Interviewer: The target is a peptidyl-prolyl cis-trans isomerase from Rhodobacterales, possibly just one domain of it: MRKLVLLLSLAAASPALATGLDIQIQGEAQGTVHVDLFEDVAPNHVERITALAERGAYDGVAFHRVIEGFMAQTGDVQYGKVEGGDMSRAGFGGSDLPDLEQEFSDRPFTRGTVGMARSGASVDSANSQFFIMFNSAPHLDGQYTVVGEVTEGMEIIDEVKRGAGQSGAVSGAPDIMESVTVTD

The starting design is a 66-residue minibinder: SDLYEEFYDLLQGFNVLGPYAMKFLKNMSEEEFEELAKYFEEKYKDDEVIQKAMEDIRKVYEKLQQ

Modelled complex:
């Protein structure tokens, strides 16, 4: 008589690796900033950011628009480089990849939140630019895609050179993302 | 030149609308906006980047008036 042996296979779930960025900032602000990216919230935006980072597209890109009490904006891979770009057009550019459809969520824009920039004319126009919040801005909630948050080095972001005027455009030598590395 | 500089700075601010840019556009009358927009569209008529930005600004202005 053959005994029925029930094999209970315990599949150990591997911990999900949190995708992130290490951003080396150079300029008036210096140091490493770590951003945790929210793949579950904005999978296509996170894929875009990590693909551009892996290709070196973010290396040397400036914080071109920085508004005291609001946010610091970067990621114009086309124009937003002191070398090889055109800083007079910083903010108008993106990658050669297609624009992304929105991935809005119920996550609020609070200090350290990382959001994806887009044209005010279309919710489906995000491409490569992103911004880091200095303070809460509830008028952005549900209107911009949240892609992540700063988990280390927010004090370095606090030191990024502010722009002047209504736009917050940075004049003179900007702070740059000297390198952007994807982390697991 | 002051108006020109303000509007150009505002063009660079359209990726993430701060409270100043929103208020500036929302409170501008249709007549004032059209005059300003036409001035910059004509001045930069050969600049495809600025022309695209002006198309976007017109759409944002219209949304803010609703």
């Amino acid at each position: 008589m053959r005994k029925l042996v029930l094999l209970l296979s315990l599949a150990a779930a591997s911990p999900a690796l949190a995708t992130g960025l290490d951003i080396q900032i150079q300029g008036e602000a210096q140091g490493t900033v770590h951003v945790d990216l929210f793949e579950d919230v904005a999978p296509n935006h996170v894929e875009r950011i990590t693909a551009l980072a892996e290709r070196g597209a973010y290396d040397g890109v400036a914080f071109h628009r920085v508004i005291e009490g609001f946010m610091a904006q970067t990621g114009d891979v086309q124009y937003g480089k002191v070398e090889g770009g055109d800083m007079s057009r910083a903010g108008f550019g993106g990658s050669d990849l297609p624009d992304l459809e929105q991935e809005f969520s119920d996550r609020p824009f609070t200090r350290g939140t990382v959001g994806m920039a887009r044209s005010g004319a279309s919710v489906d126009s995000a491409n490569s630019q992103f911004f880091i919040m200095f303070n809460s801005a509830p008028h952005l909630d549900g209107q911009y895609t949240v892609v992540g948050e700063v988990t280390e080095g927010m004090e370095i972001i606090d030191e990024v050179k502010r722009g002047a005027g209504q736009s917050g455009a940075v004049s003179g030598a900007p702070d740059i993302m000297e390198s952007v590395t994807v982390t697991d | 030149s002051d108006l020109y500089e303000e509007f150009y700075d505002l063009l660079q601010g359209f990726n993430v609308l701060g409270p100043y840019a929103m208020k500036f556009l929302k409170n501008m009358s249709e007549e004032e906006f059209e005059e300003l927009a036409k001035y910059f569209e004509e001045k930069y008529k050969d600049d495809e980047v600025i022309q695209k930005a002006m198309e976007d600004i017109r759409k944002v202005y219209e949304k803010l008036q609703q």

Where do they meet?

Designer: The binder's loop from Phe14 to Leu17 lies across a pocket lined by the target's Arg65, Phe70, Ala117 and Phe131, with His139 at the edge. The binder's first and fourth helices meet target loops carrying Arg89, Phe92 and Ser119 to Ala121. All structures and binding effects here are computed estimates that only experiments could confirm.

Interviewer: Take the best design so far as the reference, beginning with the starting one. What does changing the binder's aspartate 56 to methionine do?

Designer: It is predicted to be harmful. In the fourth helix, Asp56 hydrogen bonds to the target's Ser119 and rests against Ala121. Methionine is a poor substitute for that polar partner, which may be why no reliable pose emerges.

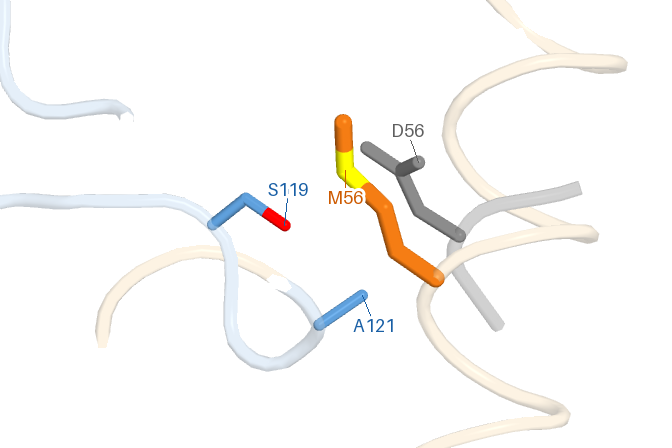
Aspartate 56 to methionine near Ser119 and Ala121, with the old side chain gray, the new one orange and target residues blue. Dashes in these pictures mark polar contacts in a single prediction; the text follows the consensus of the predictions, so the two can differ.

Interviewer: And asparagine 15 to histidine, in the loop?

Designer: It ranks about the same. Both residues pair backbone to backbone with the target's Arg118. Histidine also leans on Arg118 and Ser119 and bonds to the Gly91 backbone, without a net gain, so Asn15 stays.

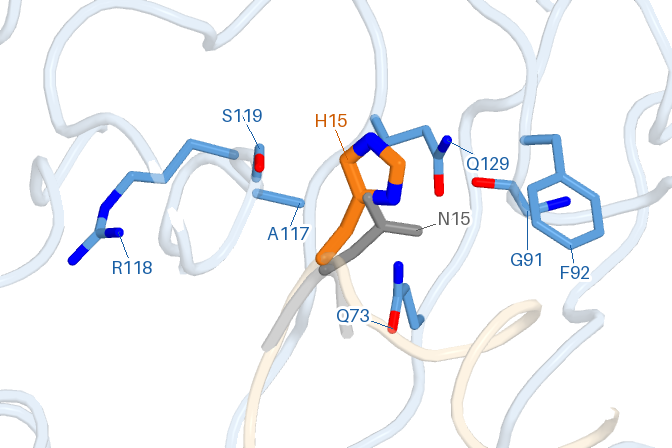
Asparagine 15 to histidine, with target Gly91, Arg118 and Ser119.

Interviewer: What about aspartate 9 to arginine?

Designer: The modelled interaction gets stronger, and this becomes the reference. In the first helix, Asp9 touches the target's Ser167 and bonds to it through the backbone. Arginine loses that bond but reaches Ala169 too, while the binder's Ile50 settles against target Phe92. The extra packing may outweigh the loss.

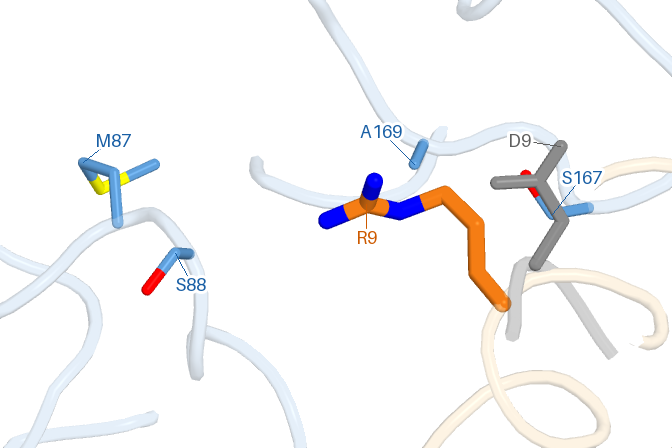
Aspartate 9 to arginine, with target Ser167 and Ala169.

Interviewer: Tyrosine 20 to phenylalanine?

Designer: The score is essentially unmoved, and tyrosine stays. In the second helix it lies against the target's Gln166, which phenylalanine only grazes. That contact seems to contribute little.

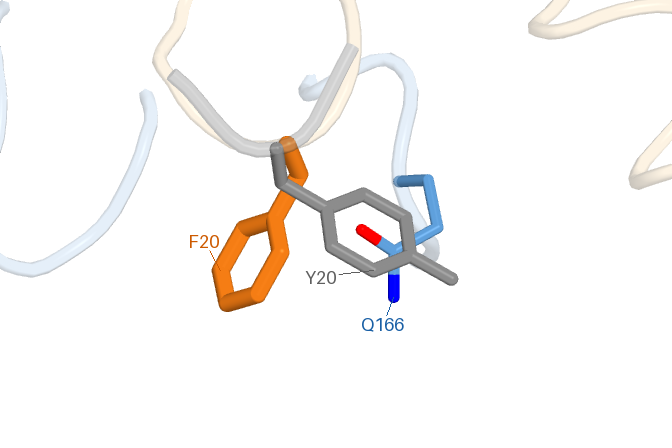
Tyrosine 20 to phenylalanine, beside target Gln166.

Interviewer: How does alanine 53 to methionine fare?

Designer: It ranks worse. Either residue touches the target's Phe92 from the fourth helix, but with methionine the binder's Ile50 loses Phe92 and its Val49 loses target Arg89. The longer side chain probably crowds its neighbours away.

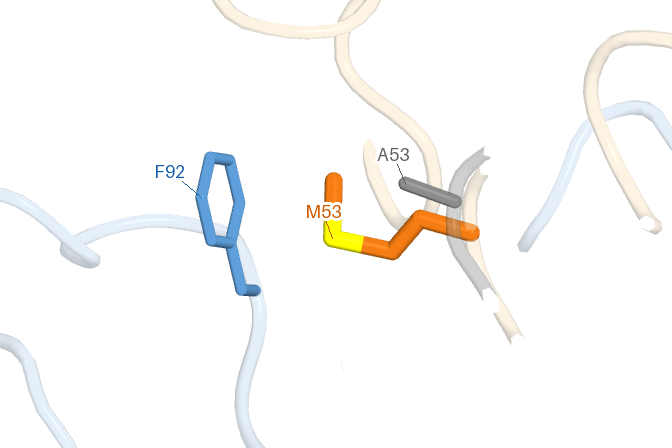
Alanine 53 to methionine, beside target Phe92.

Interviewer: And phenylalanine 24 to methionine?

Designer: That is predicted to be harmless, though no improvement. Neither side chain keeps a lasting contact with the target from this spot in the second helix, and the reference stands.

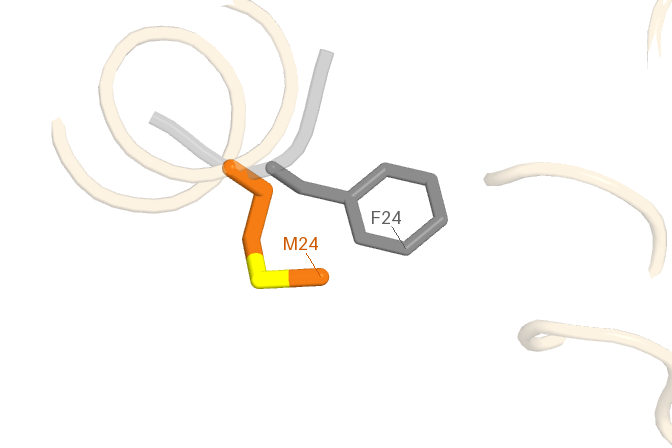
Phenylalanine 24 to methionine, with no target residue close enough to draw.

Interviewer: What happens with aspartate 47 to asparagine?

Designer: It is predicted to diminish binding sharply. Asp47, in a binder loop, forms a salt bridge with the target's Arg89. Asparagine has nearly the same shape but no charge, and the complex no longer settles into a trustworthy pose. That suggests the charge matters.

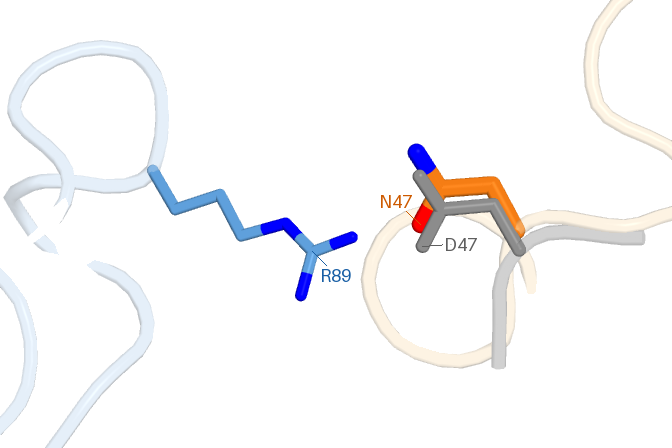
Aspartate 47 to asparagine, beside target Arg89.

Interviewer: Valine 16 to tryptophan?

Designer: It is far inferior by the score. Val16 nestles among the target's Phe70, Ala117, Phe131, Leu140 and Tyr144. Tryptophan keeps the backbone bond to Arg65 but loses that packing, and the binder's Asn15 lets go of target Arg118. The pocket appears too tight for the double ring.

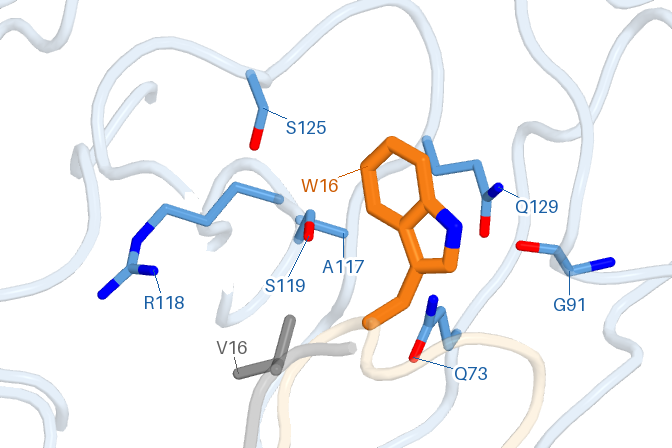
Valine 16 to tryptophan, with the old binder laid onto the new pose near target Gln73, Ala117 and Arg118.

Interviewer: What about asparagine 15 to lysine?

Designer: This is predicted to be helpful, and it joins Arg9 in the reference. Lysine keeps the backbone pairing with the target's Arg118, gives up bonds to Gly120 and Tyr144, and lies along Phe92 and Arg118. The binder's Tyr8 and Gln12 also gain bonds to the target's Ser88 backbone. Histidine touches Arg118 too, so the advantage may come from a flexible chain that reaches Phe92 and helps seat the first helix.

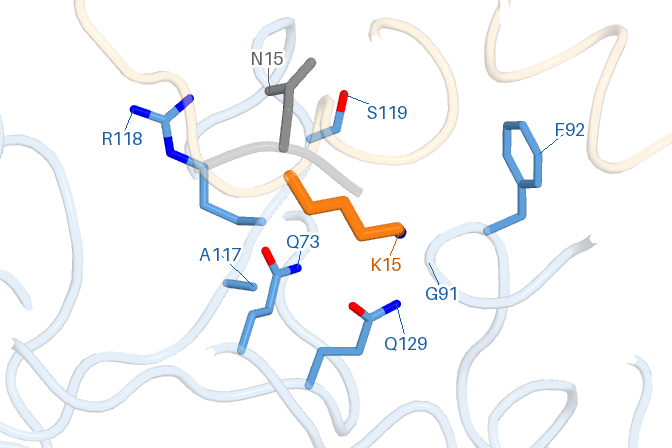
Asparagine 15 to lysine, with target Phe92 and Arg118.

Interviewer: Next door, phenylalanine 14 to glutamine?

Designer: It ranks better and is carried forward. Phe14 rests on the target's Gly120 and pairs with its backbone, whereas glutamine only brushes Arg118 to Gly120. Some contacts elsewhere disappear as well, so the contacts don't explain the gain.

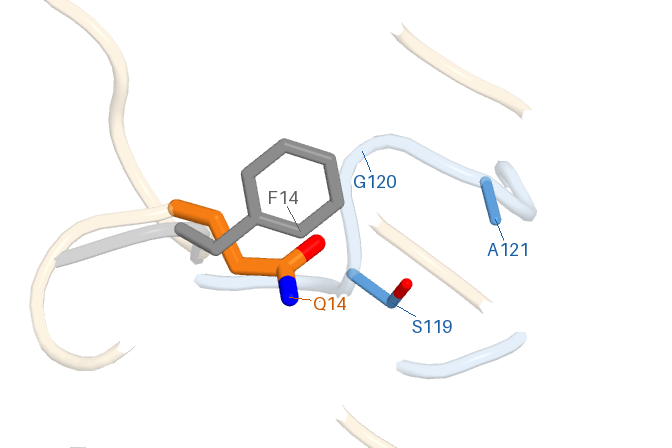
Phenylalanine 14 to glutamine, with target Ser119, Gly120 and Ala121.

Interviewer: And valine 49 to asparagine?

Designer: The design ranks level with the reference, so valine stays. Both residues sit against the target's Tyr79 and Phe92 from the fourth helix. Asparagine adds hydrogen bonds to Gln78 and Tyr79, which perhaps only repay the cost of taking a polar group out of water.

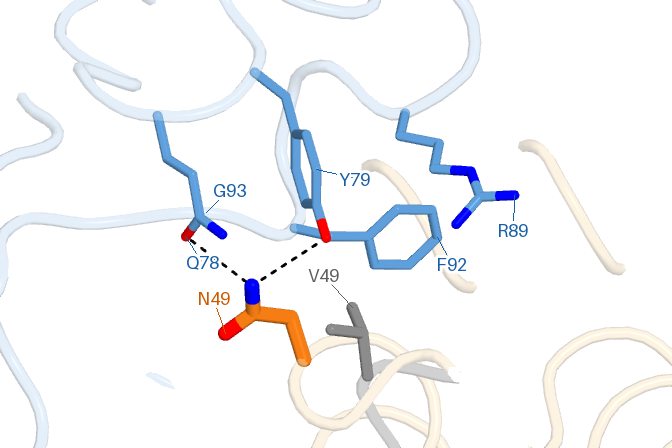
Valine 49 to asparagine, with target Gln78, Tyr79 and Phe92.

Interviewer: Lysine 15 to glycine?

Designer: The modelled interaction gets much weaker. The backbone pairing with the target's Arg118 survives, but the side-chain packing goes. The pose shifts, and the binder's Tyr8 and Leu11 come off target Phe92. Asparagine, histidine and lysine all offer a side chain here, and without one the loop may be too floppy.

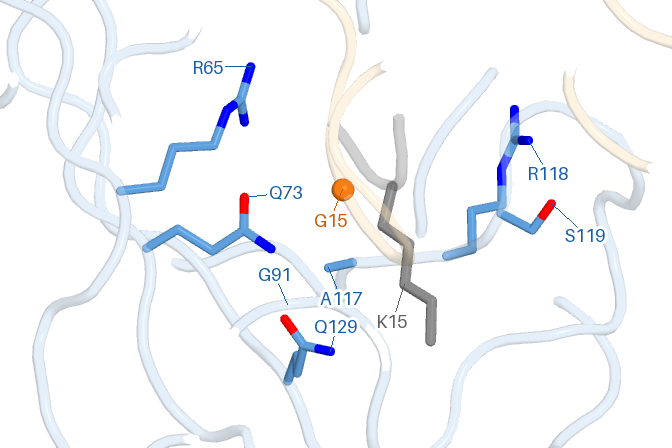
Lysine 15 to glycine, with target Ala117, Arg118 and Ser119.

Interviewer: What does glycine 18 to aspartate do?

Designer: It is predicted to boost binding, and the reference takes it on. This loop glycine hardly reaches the target. Aspartate forms a salt bridge with the target's Arg65 and packs against Ile67 and Phe70, while the binder's Leu17 gains a backbone bond to target Tyr144. It plausibly fills vacant space, with a charge that suits the arginine.

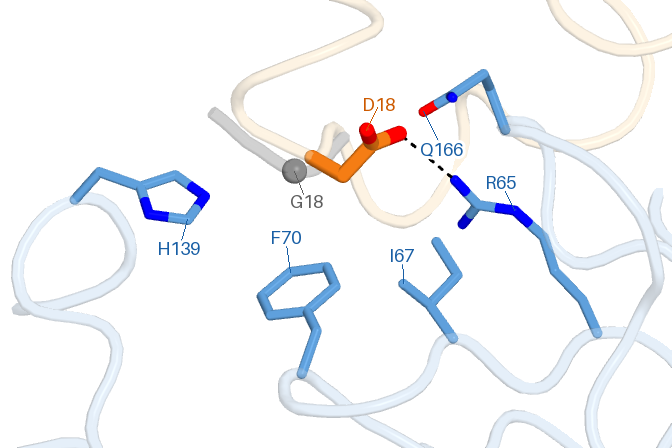
Glycine 18 to aspartate, with target Arg65, Ile67 and Phe70.

Interviewer: Isoleucine 50 to serine?

Designer: It ranks far worse. Serine still touches the target's Phe92 from the fourth helix, as isoleucine does, but the binder's Tyr8 and Gln12 lose that ring. A small polar residue probably cannot support the hydrophobic cluster around it.

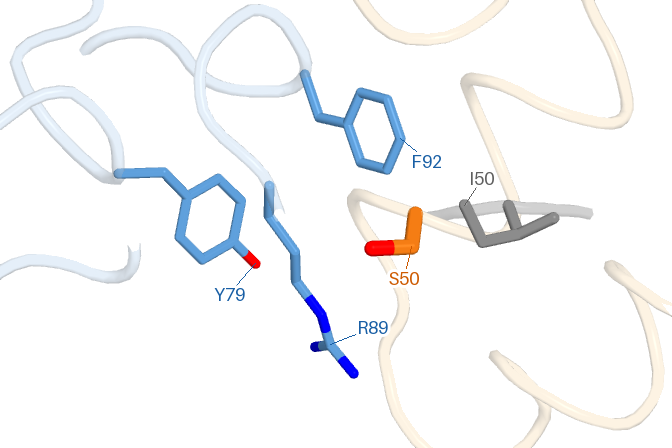
Isoleucine 50 to serine, with target Tyr79, Arg89 and Phe92.

Interviewer: And aspartate 18 to tryptophan?

Designer: The score shows no real difference, so aspartate stays. Tryptophan gives up the salt bridge but spreads over the target's Arg65, Ile67, Phe70, Gln166 and Ser167, and bonds to the Gln166 backbone. Broader packing apparently makes up for the charge, so filling this space may be what counts.

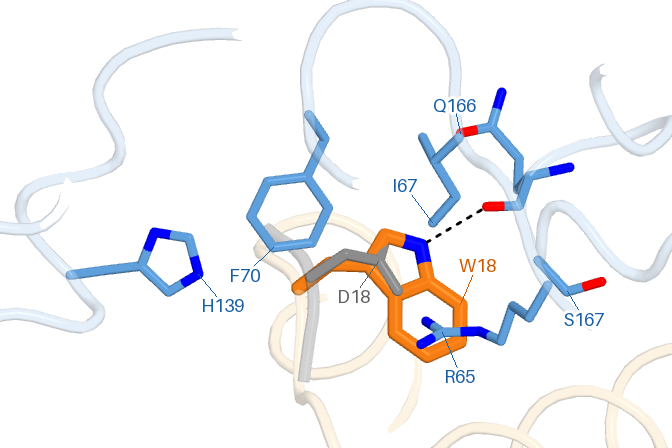
Aspartate 18 to tryptophan, with target Arg65, Ile67, Phe70, Gln166 and Ser167.

Interviewer: What about isoleucine 50 to alanine?

Designer: It is predicted to be very harmful. Isoleucine's contact with the target's Phe92 is gone, and the binder's Val49 slips off target Arg89. Together with serine, this suggests the position needs hydrophobic bulk.

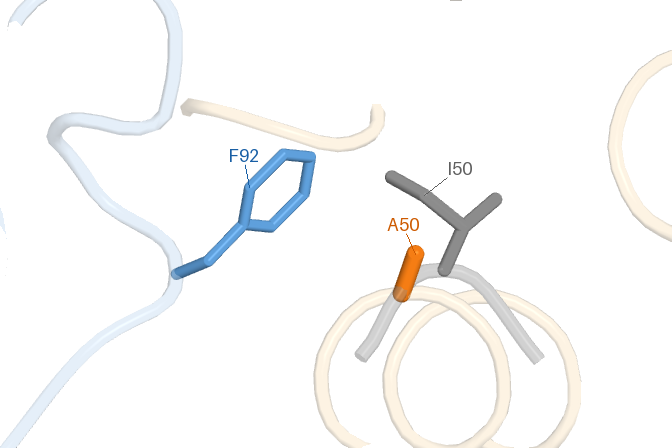
Isoleucine 50 to alanine, beside target Phe92.

Interviewer: Glutamine 12 to methionine?

Designer: It is inferior by the score. From the first helix, Gln12 lies on the target's Phe92 and hydrogen bonds to the backbones of Ser88 and Ala90. Methionine keeps the packing but has no amide to make those bonds, the likely source of the loss.

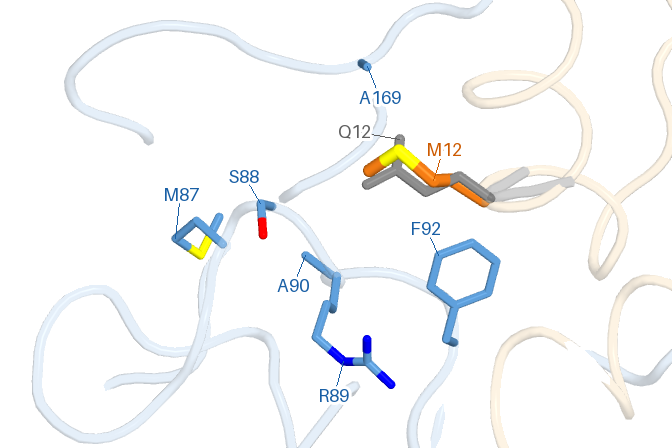
Glutamine 12 to methionine, with target Ser88, Ala90 and Phe92.

Interviewer: And leucine 11 to tyrosine?

Designer: It ranks much the same, and leucine stays. Both contact the target's Phe92. With tyrosine, the binder's Phe7 reaches that ring too, but its Tyr8 and Gln12 lose their bonds to target Ser88. The first helix seems to trade some contacts for others.

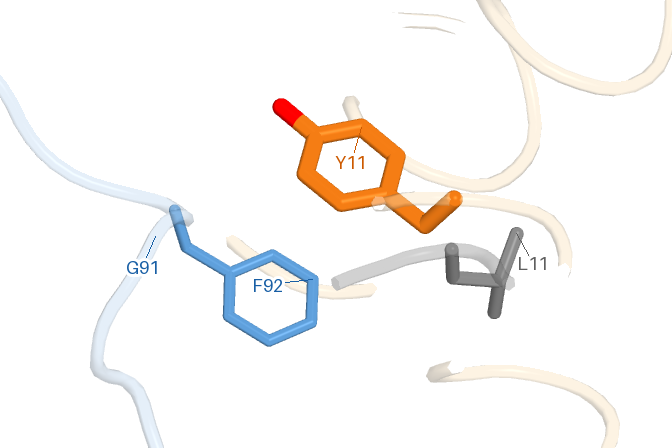
Leucine 11 to tyrosine, with target Gly91 and Phe92.

Interviewer: Which design is best overall?

Designer: The one combining aspartate 9 to arginine, phenylalanine 14 to glutamine, asparagine 15 to lysine and glycine 18 to aspartate. It ranks far better than the start, and its interface is predicted with confidence.

Its sequence is: SDLYEEFYRLLQGQKVLDPYAMKFLKNMSEEEFEELAKYFEEKYKDDEVIQKAMEDIRKVYEKLQQ

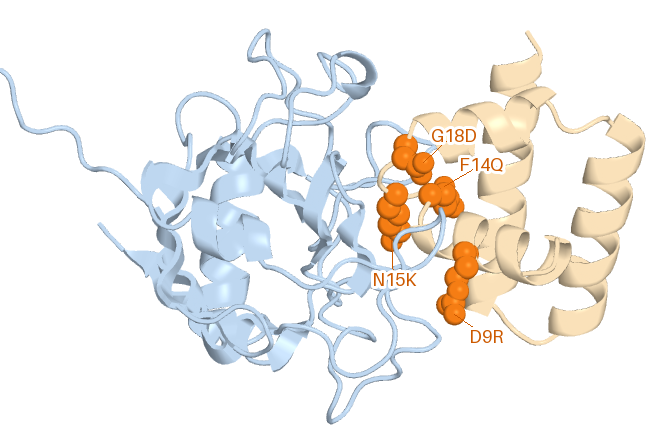
The whole final complex, with the target pale blue, the binder pale orange and the side chains that differ from the start as orange spheres.

Interviewer: So what does this target want from a binder?

Designer: The predictions favor a loop with a compact hydrophobic residue at 16, in the pocket by the target's Phe70 and Phe131, and backbone bonds to target Arg65 and Arg118. Around it, they favor lysine at 15, glutamine over phenylalanine at 14, and aspartate or tryptophan filling the space at 18.

The target's Phe92 appears to be the other anchor, best surrounded by a bulky hydrophobic residue at binder position 50, a small one at 53 and a hydrogen-bonding glutamine at 12. Aspartates at 47 and 56 suit the target's Arg89 and Ser119, and arginine at 9 extends the contact to target Ala169. Binder positions 11, 20, 24 and 49 tolerate the substitutions tried.

The predictions argue against overfilling 16 or 53, stripping down 15 or 50, removing the charge at 47, and putting methionine in place of the polar groups at 12 and 56.